Student: A loop proline stands out at this site on the target, a cupin type-2 domain-containing protein from Synechococcales.

The target sequence is: MISKLIGATTVSLLFLFPGPALASPDPIIEELVSVNKTLGGRTVVYPKGTPEMRVYRVTLDPGAKIPLHTHPSPVVVYLQQGTLTNIRVVDGVEVFDTIEANSGFLEGSPQEPHYIINNGTKPAISIVTFASVEGMPNMIKVD

The starting 71-residue minibinder is: MILIDLFLLALEIPIEAGLSRDEVEEAGSRLYRIIKGQDEYTEEEVEEFLREVRRVIEELKEARRASGRPR

Predicted starting complex, target first:
């Protein structure tokens, strides 16, 4: 005696499963980096001037280096692929930080000059965002 | 005044003076080398450093004029 229930069940099932046309697809939002302190625990300061945000994709092949430098603006780094070794020079002492893929960090303290090496076996690919101003360099050499 | 504020002044002033980004980078490198590395600076130390900032700006402007490069 199930045949009469099928007709009523069909109407009820339509009511239980509203069509997707009434709902838009939700975005997928992943927070990649949220930082307010440098690797050494220091705050950063936004430079004064006309704002100019700069975003770069930076690829360091195995063995590549970025020489000793500092930044006059906040810099947010997201490491998409590979690994990086960041070496902070604090009071003449080298402090090593390993940066893993799918992580991020903040730079932008003149008290923490640093250099970066890819000691890994794969390209290290980063998205680097500078919260800068017109006329301001991205980095200041300090060697 | 703390170090990061002093360092930012050392770069913002050359920008305001009309130096190119490359000239500001050079100024920043020179001026960073003479910062004592303290966390805080007295008013007298800040005034001395700002005199050095202005001296470096004048040197770079003089180098630009001697080279004949347009701004």
């Amino acid at each position: 005696m199930i045949s009469k229930l099928i007709g009523a069940t069909t109407v009820s099932l339509l009511f239980l499963f509203p069509g997707p046309a009434l709902a838009s697809p939700d975005p997928i939002i992943e927070e990649l980096v949220s930082v307010n302190k440098t690797l050494g625990g220091r705050t950063v300061v936004y430079p004064k001037g006309t704002p100019e945000m700069r975003v770069y994709r930076v690829t360091l092949d195995p063995g590549a280096k970025i020489p000793l430098h500092t930044h006059p603006s906040p810099v947010v780094v997201y490491l998409q692929q590979g690994t990086l070794t960041n070496i902070r020079v604090v009071d003449g002492v080298e402090v090593f930080d390993t940066i893993e893929a799918n992580s991020g960090f903040l730079e932008g303290s003149p008290q923490e000059p640093h250099y970066i090496i890819n000691n890994g076996t794969k390209p290290a690919i980063s998205i680097v965002t500078f919260a800068s101003v017109e006329g301001m360099p991205n980095m200041i050499k300090v060697d | 005044m703390i170090l990061i504020d002093l360092f930012l002044l050392a770069l913002e002033i050359p920008i305001e003076a009309g130096l190119s980004r490359d000239e500001v980078e050079e100024a920043g490198s020179r001026l960073y080398r003479i910062i004592k590395g303290q966390d805080e600076y007295t008013e007298e130390e800040v005034e001395e450093f700002l005199r050095e900032v202005r001296r470096v700006i004048e040197e770079l402007k003089e180098a630009r004029r001697a080279s004949g490069r347009p701004r």

How do they meet?

Tutor: Every structure and binding outcome here comes from computation, with nothing measured. That proline, target P110, lies against binder I4, F7 and Y32. Along the binder's first helix, L8, L11 and I15 cover a largely nonpolar patch including target V45, P72 and M136, while E12 hydrogen-bonds to the backbone of target K48. From the second helix, R21 forms a salt bridge with target E52.

Student: What does P14A+S29R do to the binder?

Tutor: It is expected to enhance affinity and becomes the running best. Position 29, in the second helix, trades a hydrogen bond to the target K141 backbone for a salt bridge with target D143. Position 14 has no lasting target contact either way, though replacing proline may steady the first helix. Either mutation could be responsible, and both carry forward.

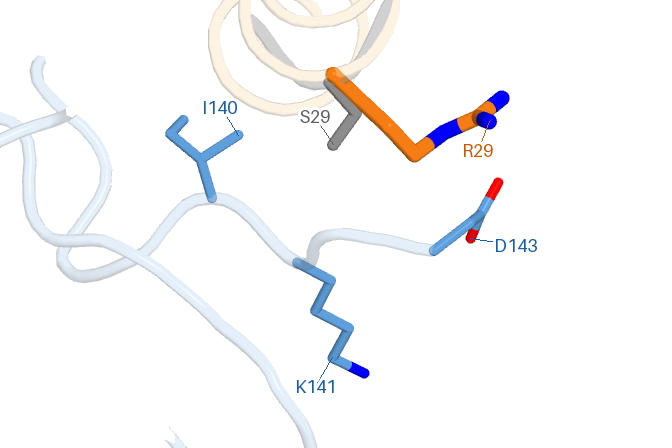
S29R, with the old side chain gray, the new one orange, and target I140, K141 and D143 blue. The close-ups each come from a single predicted structure, whose polar contacts are dashed; a bond that most other predictions lack is treated as absent in the text.

Student: And adding I4V+R21E?

Tutor: That gives a poorer predicted binder. The shorter V4 loses isoleucine's hold on target V44, V45 and P110. E21 still rests on target G135, M136 and P137, but an acid cannot keep the salt bridge with target E52. Both losses may matter.

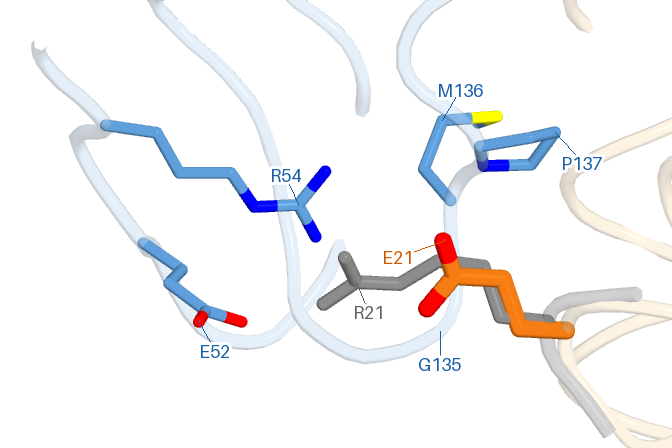
R21E beside target E52, R54 and M136.

Student: What about D5F+R33V?

Tutor: Predicted affinity falls sharply, and the variant has no reliable placement on the target. In the running best, D5 only grazes target V45, while R33 pairs with target D143. Valine removes that charge pairing, and phenylalanine may be too bulky, but both explanations are inferences.

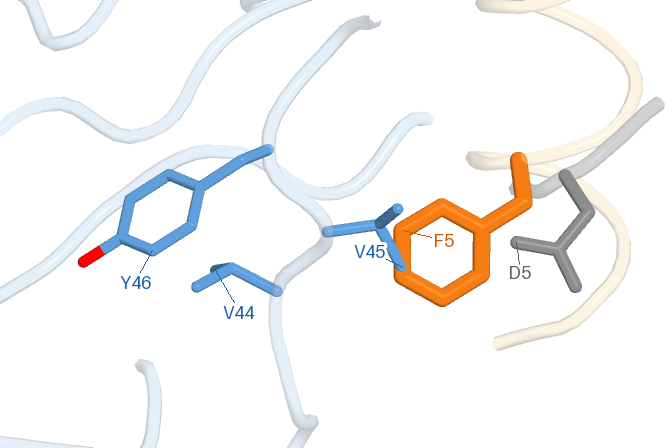
D5F laid onto the earlier design's pose, near target V44, V45 and Y46.

Student: How does R21E+G28M fare?

Tutor: It is a far poorer predicted binder, with an uncertain binding mode. Position 21 again gives up the charge that suits target E52. Binder G28 just brushes target I140, so there may be little room for methionine.

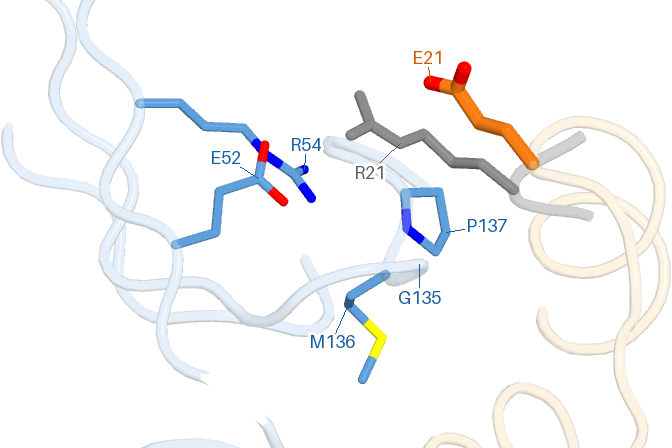
R21E overlaid on the earlier design's pose, with target E52, R54 and P137.

Student: What happens with I4L+E12V?

Tutor: It is expected to reduce affinity greatly, and no dependable complex emerges. Leucine branches differently from I4 and might fit less well between target V45 and P110. Valine's side chain cannot replace E12's hydrogen bond to the target K48 backbone.

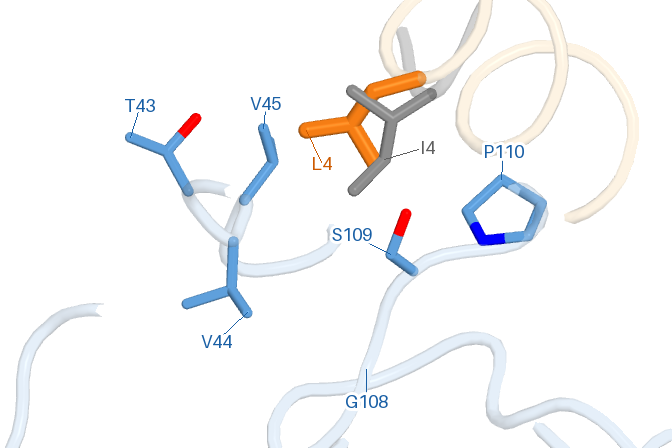
I4L placed on the earlier design's pose, among target V44, V45 and P110.

Student: And E12Y+R29W?

Tutor: Predicted binding is much weaker, with the pose unresolved. Large aromatics replace E12, which bonds to target K48, and R29, which pairs with target D143. Disturbing those polar links is a plausible cause.

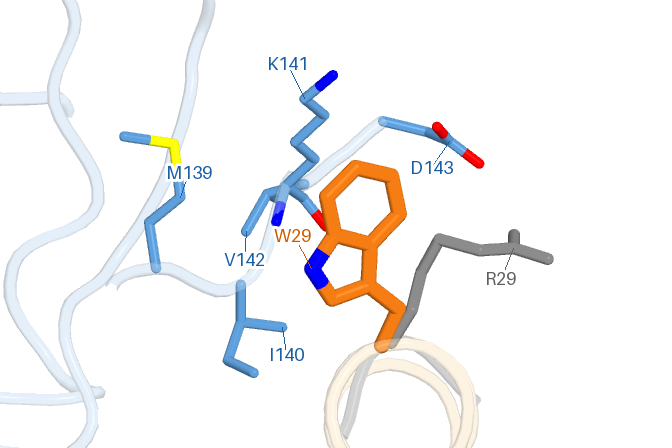
R29W superimposed on the earlier design's pose, beside target K141, V142 and D143.

Student: What does I4V+E12R give?

Tutor: A poorer predicted binder. V4 touches target V45, P110 and Q111 but misses V44, and binder Y32 no longer lies against target P110. R12 retains a hydrogen bond to the target K48 backbone, although a positive charge beside that lysine may be less welcome than glutamate.

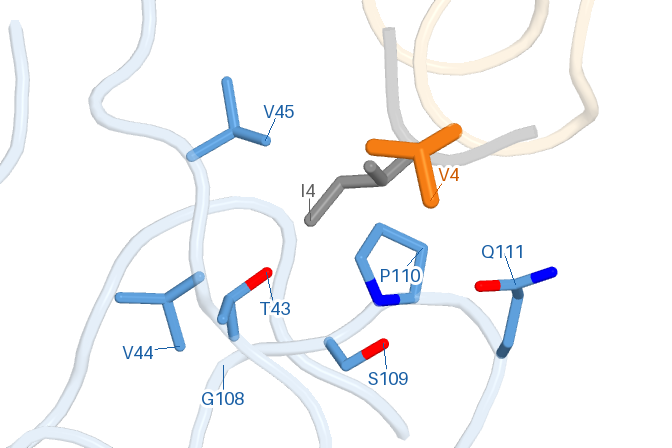
I4V with target V44, V45, P110 and Q111.

Student: How about E12L+R33H?

Tutor: Expected affinity drops steeply, and the binder cannot be placed with confidence. Leucine has no polar group to offer the target K48 backbone, and histidine, shorter and mostly neutral, is probably a weak substitute for arginine opposite target D143.

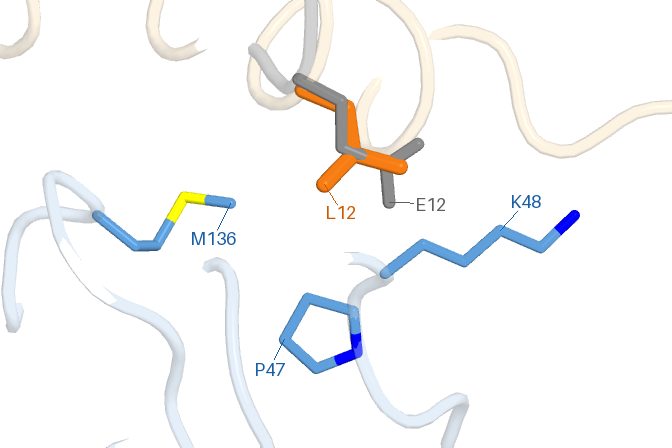
E12L laid onto the earlier design's pose, near target P47, K48 and M136.

Student: What comes of L3N+G28Y?

Tutor: This is a much poorer predicted binder, lacking a trustworthy pose. Polar asparagine replaces a leucine that rests on target P110 and Q111. Tyrosine, like methionine earlier, may crowd the space between binder position 28 and target I140, though neither appears alone.

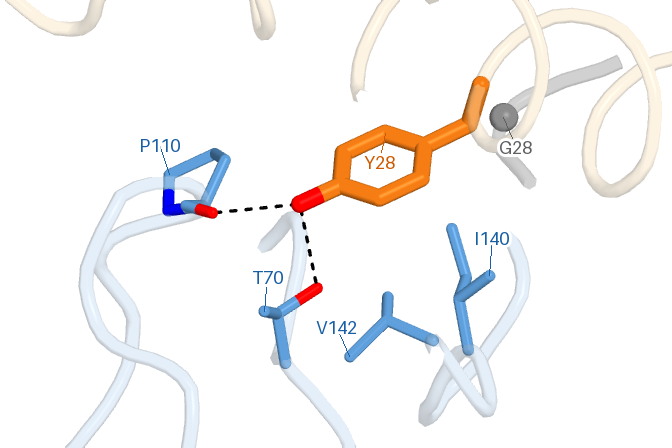
G28Y with target T70, P110, I140 and V142.

Student: And R29W+D39G?

Tutor: The pair is expected to reduce affinity substantially. W29 leans on target K141 instead of forming a salt bridge with target D143. In the binder's loop, glycine loses D39's hydrogen bond to target Q111. The new packing apparently cannot repay those polar losses.

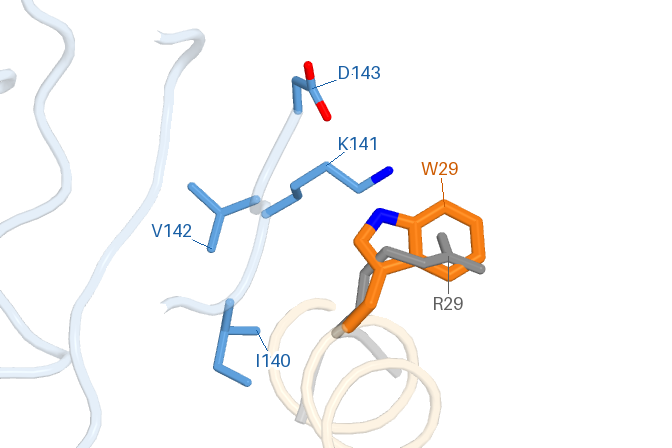
R29W near target I140, K141 and D143.

Student: What is the outcome for L8W+E12Y?

Tutor: Modelled affinity is far lower. Compared with leucine, W8 keeps target P47 and P72, leaves V45, and reaches S73, P74 and P110. Y12 touches target K48 without the hydrogen bond, and binder L3 loses target P110 and Q111. The bigger rings may unsettle how the first helix sits.

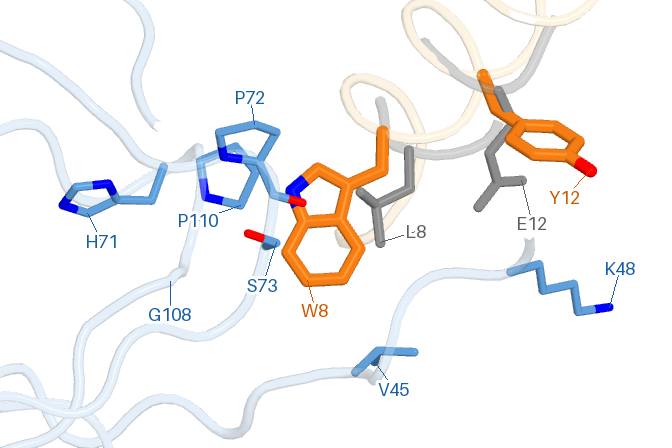
L8W+E12Y with target V45, K48, P72 and P110.

Student: What about Y41F+T42S?

Tutor: It is a better predicted binder, so both mutations join the running best. These binder loop positions make no persistent target contact before or after. Elsewhere, binder F7 gains target I140 and binder Y32 loses target T70. The contacts do not clearly explain the gain.

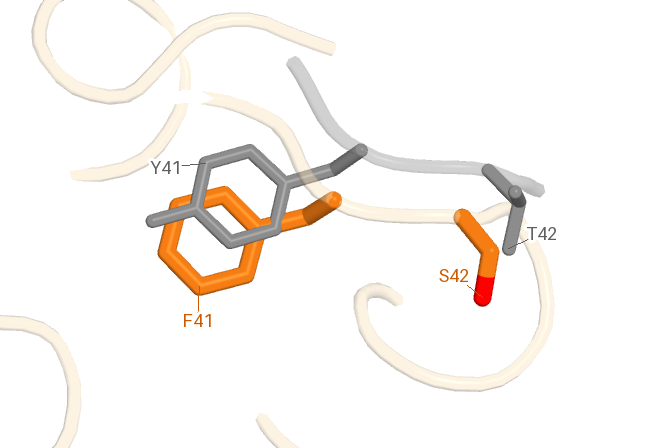
Y41F+T42S, with no target residue close enough to be drawn.

Student: How does D5N+R33K compare with that?

Tutor: Predicted affinity is about the same, so the running best stays. Position 5 goes from grazing target V45 to resting on target P110, while position 33 loses what is by now a marginal contact with target D143. Binder I4 lets go of target V44 and V45, so gains and losses may cancel.

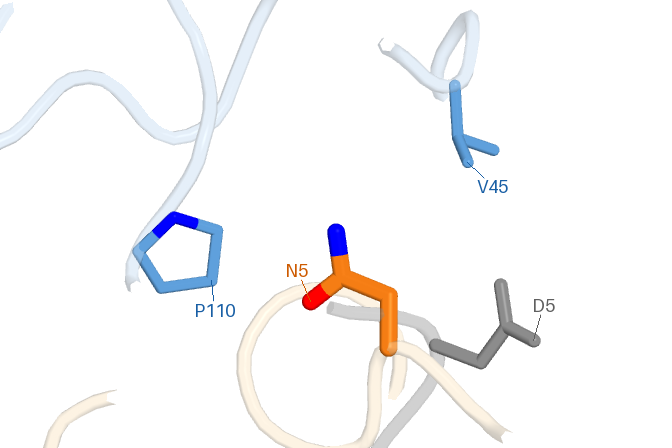
D5N beside target V45 and P110.

Student: And F7Y+R21W?

Tutor: That variant is expected to reduce affinity. Y7 keeps phenylalanine's contacts with target P110 and I140. W21 spreads over target R54, M136, P137 and N138 but forfeits the salt bridge to target E52. That loss is a likely contributor, though tyrosine's added hydroxyl may also cost something.

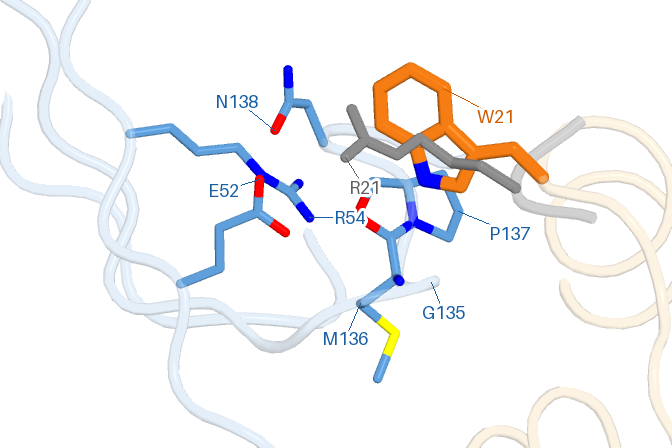
R21W among target E52, R54, P137 and N138.

Student: What does L3F+I4T do?

Tutor: It leaves expected affinity essentially unchanged and is not kept. F3 covers target P110 and Q111 as leucine does. T4, branched like isoleucine, holds target V45 and P110 while missing V44. Binder Y32 loses its hydrogen bond and packing with target P110 but regains target T70.

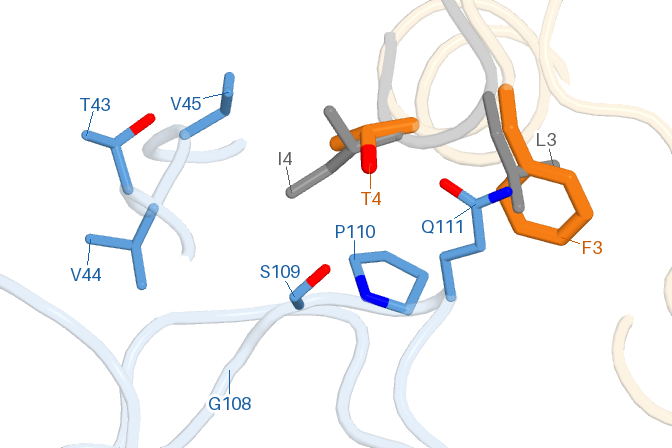
L3F+I4T with target V45, P110 and Q111.

Student: How does F7V+R21W turn out?

Tutor: It is a far poorer predicted binder, with no credible docking arrangement. R21W does less harm when paired with F7Y, which suggests that position 7 needs a ring to span target P110 and I140, and that valine is too small.

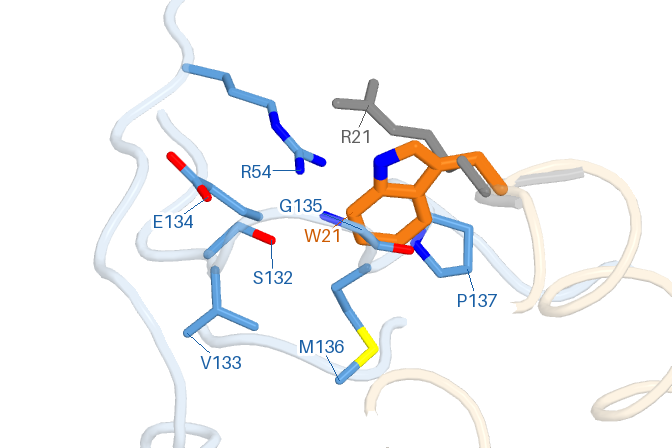
R21W overlaid on the earlier design's pose, near target R54, M136 and P137.

Student: And I4T+R33K?

Tutor: Predicted binding stays roughly level, and neither mutation is kept. T4 loses target V44, retains V45 and P110, and adds a hydrogen bond to target Q111. K33 turns a glancing contact with target D143 into a salt bridge, and binder R29 pairs with it too. These extra polar contacts bring no clear benefit.

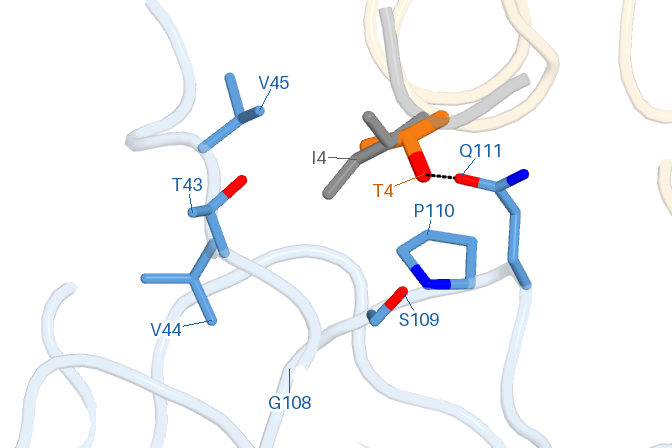
I4T beside target V44, V45, P110 and Q111.

Student: Which design is best overall?

Tutor: The one carrying P14A+S29R+Y41F+T42S, a far better predicted binder than the start, with a confidently modelled interface.

Its sequence is: MILIDLFLLALEIAIEAGLSRDEVEEAGRRLYRIIKGQDEFSEEEVEEFLREVRRVIEELKEARRASGRPR

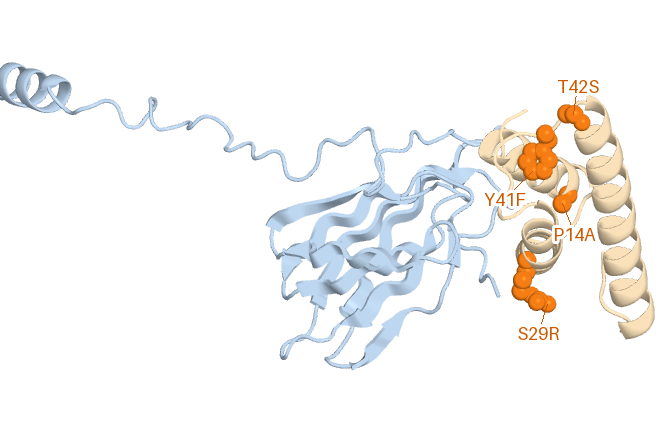
The whole final complex, with the target pale blue, the binder pale orange, and side chains that differ from the start as orange spheres.

Student: So what does this target want from a binder?

Tutor: The predictions favor a nonpolar helical face fitted to the target's loop prolines. Binder L3, I4, F7 and Y32 surround target P110, binder L8 and L11 cover target P72, and binder I15 and V24 meet target M136 and P137 respectively. Position 7 appears to need an aromatic ring, while positions 3 and 4 tolerate phenylalanine and threonine.

Around that face, they favor keeping polar partners: binder E12 for the target K48 backbone, R21 for target E52, and D39 for target Q111. Arginine at binder position 29 also looks suitable, although its salt bridge to target D143 is absent from the best design's model. They disfavor bulky residues at binder positions 8 and 28, tryptophan at 29, valine at 4 or 7, nonpolar or aromatic residues at 12, and losing the positive charge at 21. Because the mutations come in pairs, each of these preferences remains an inference.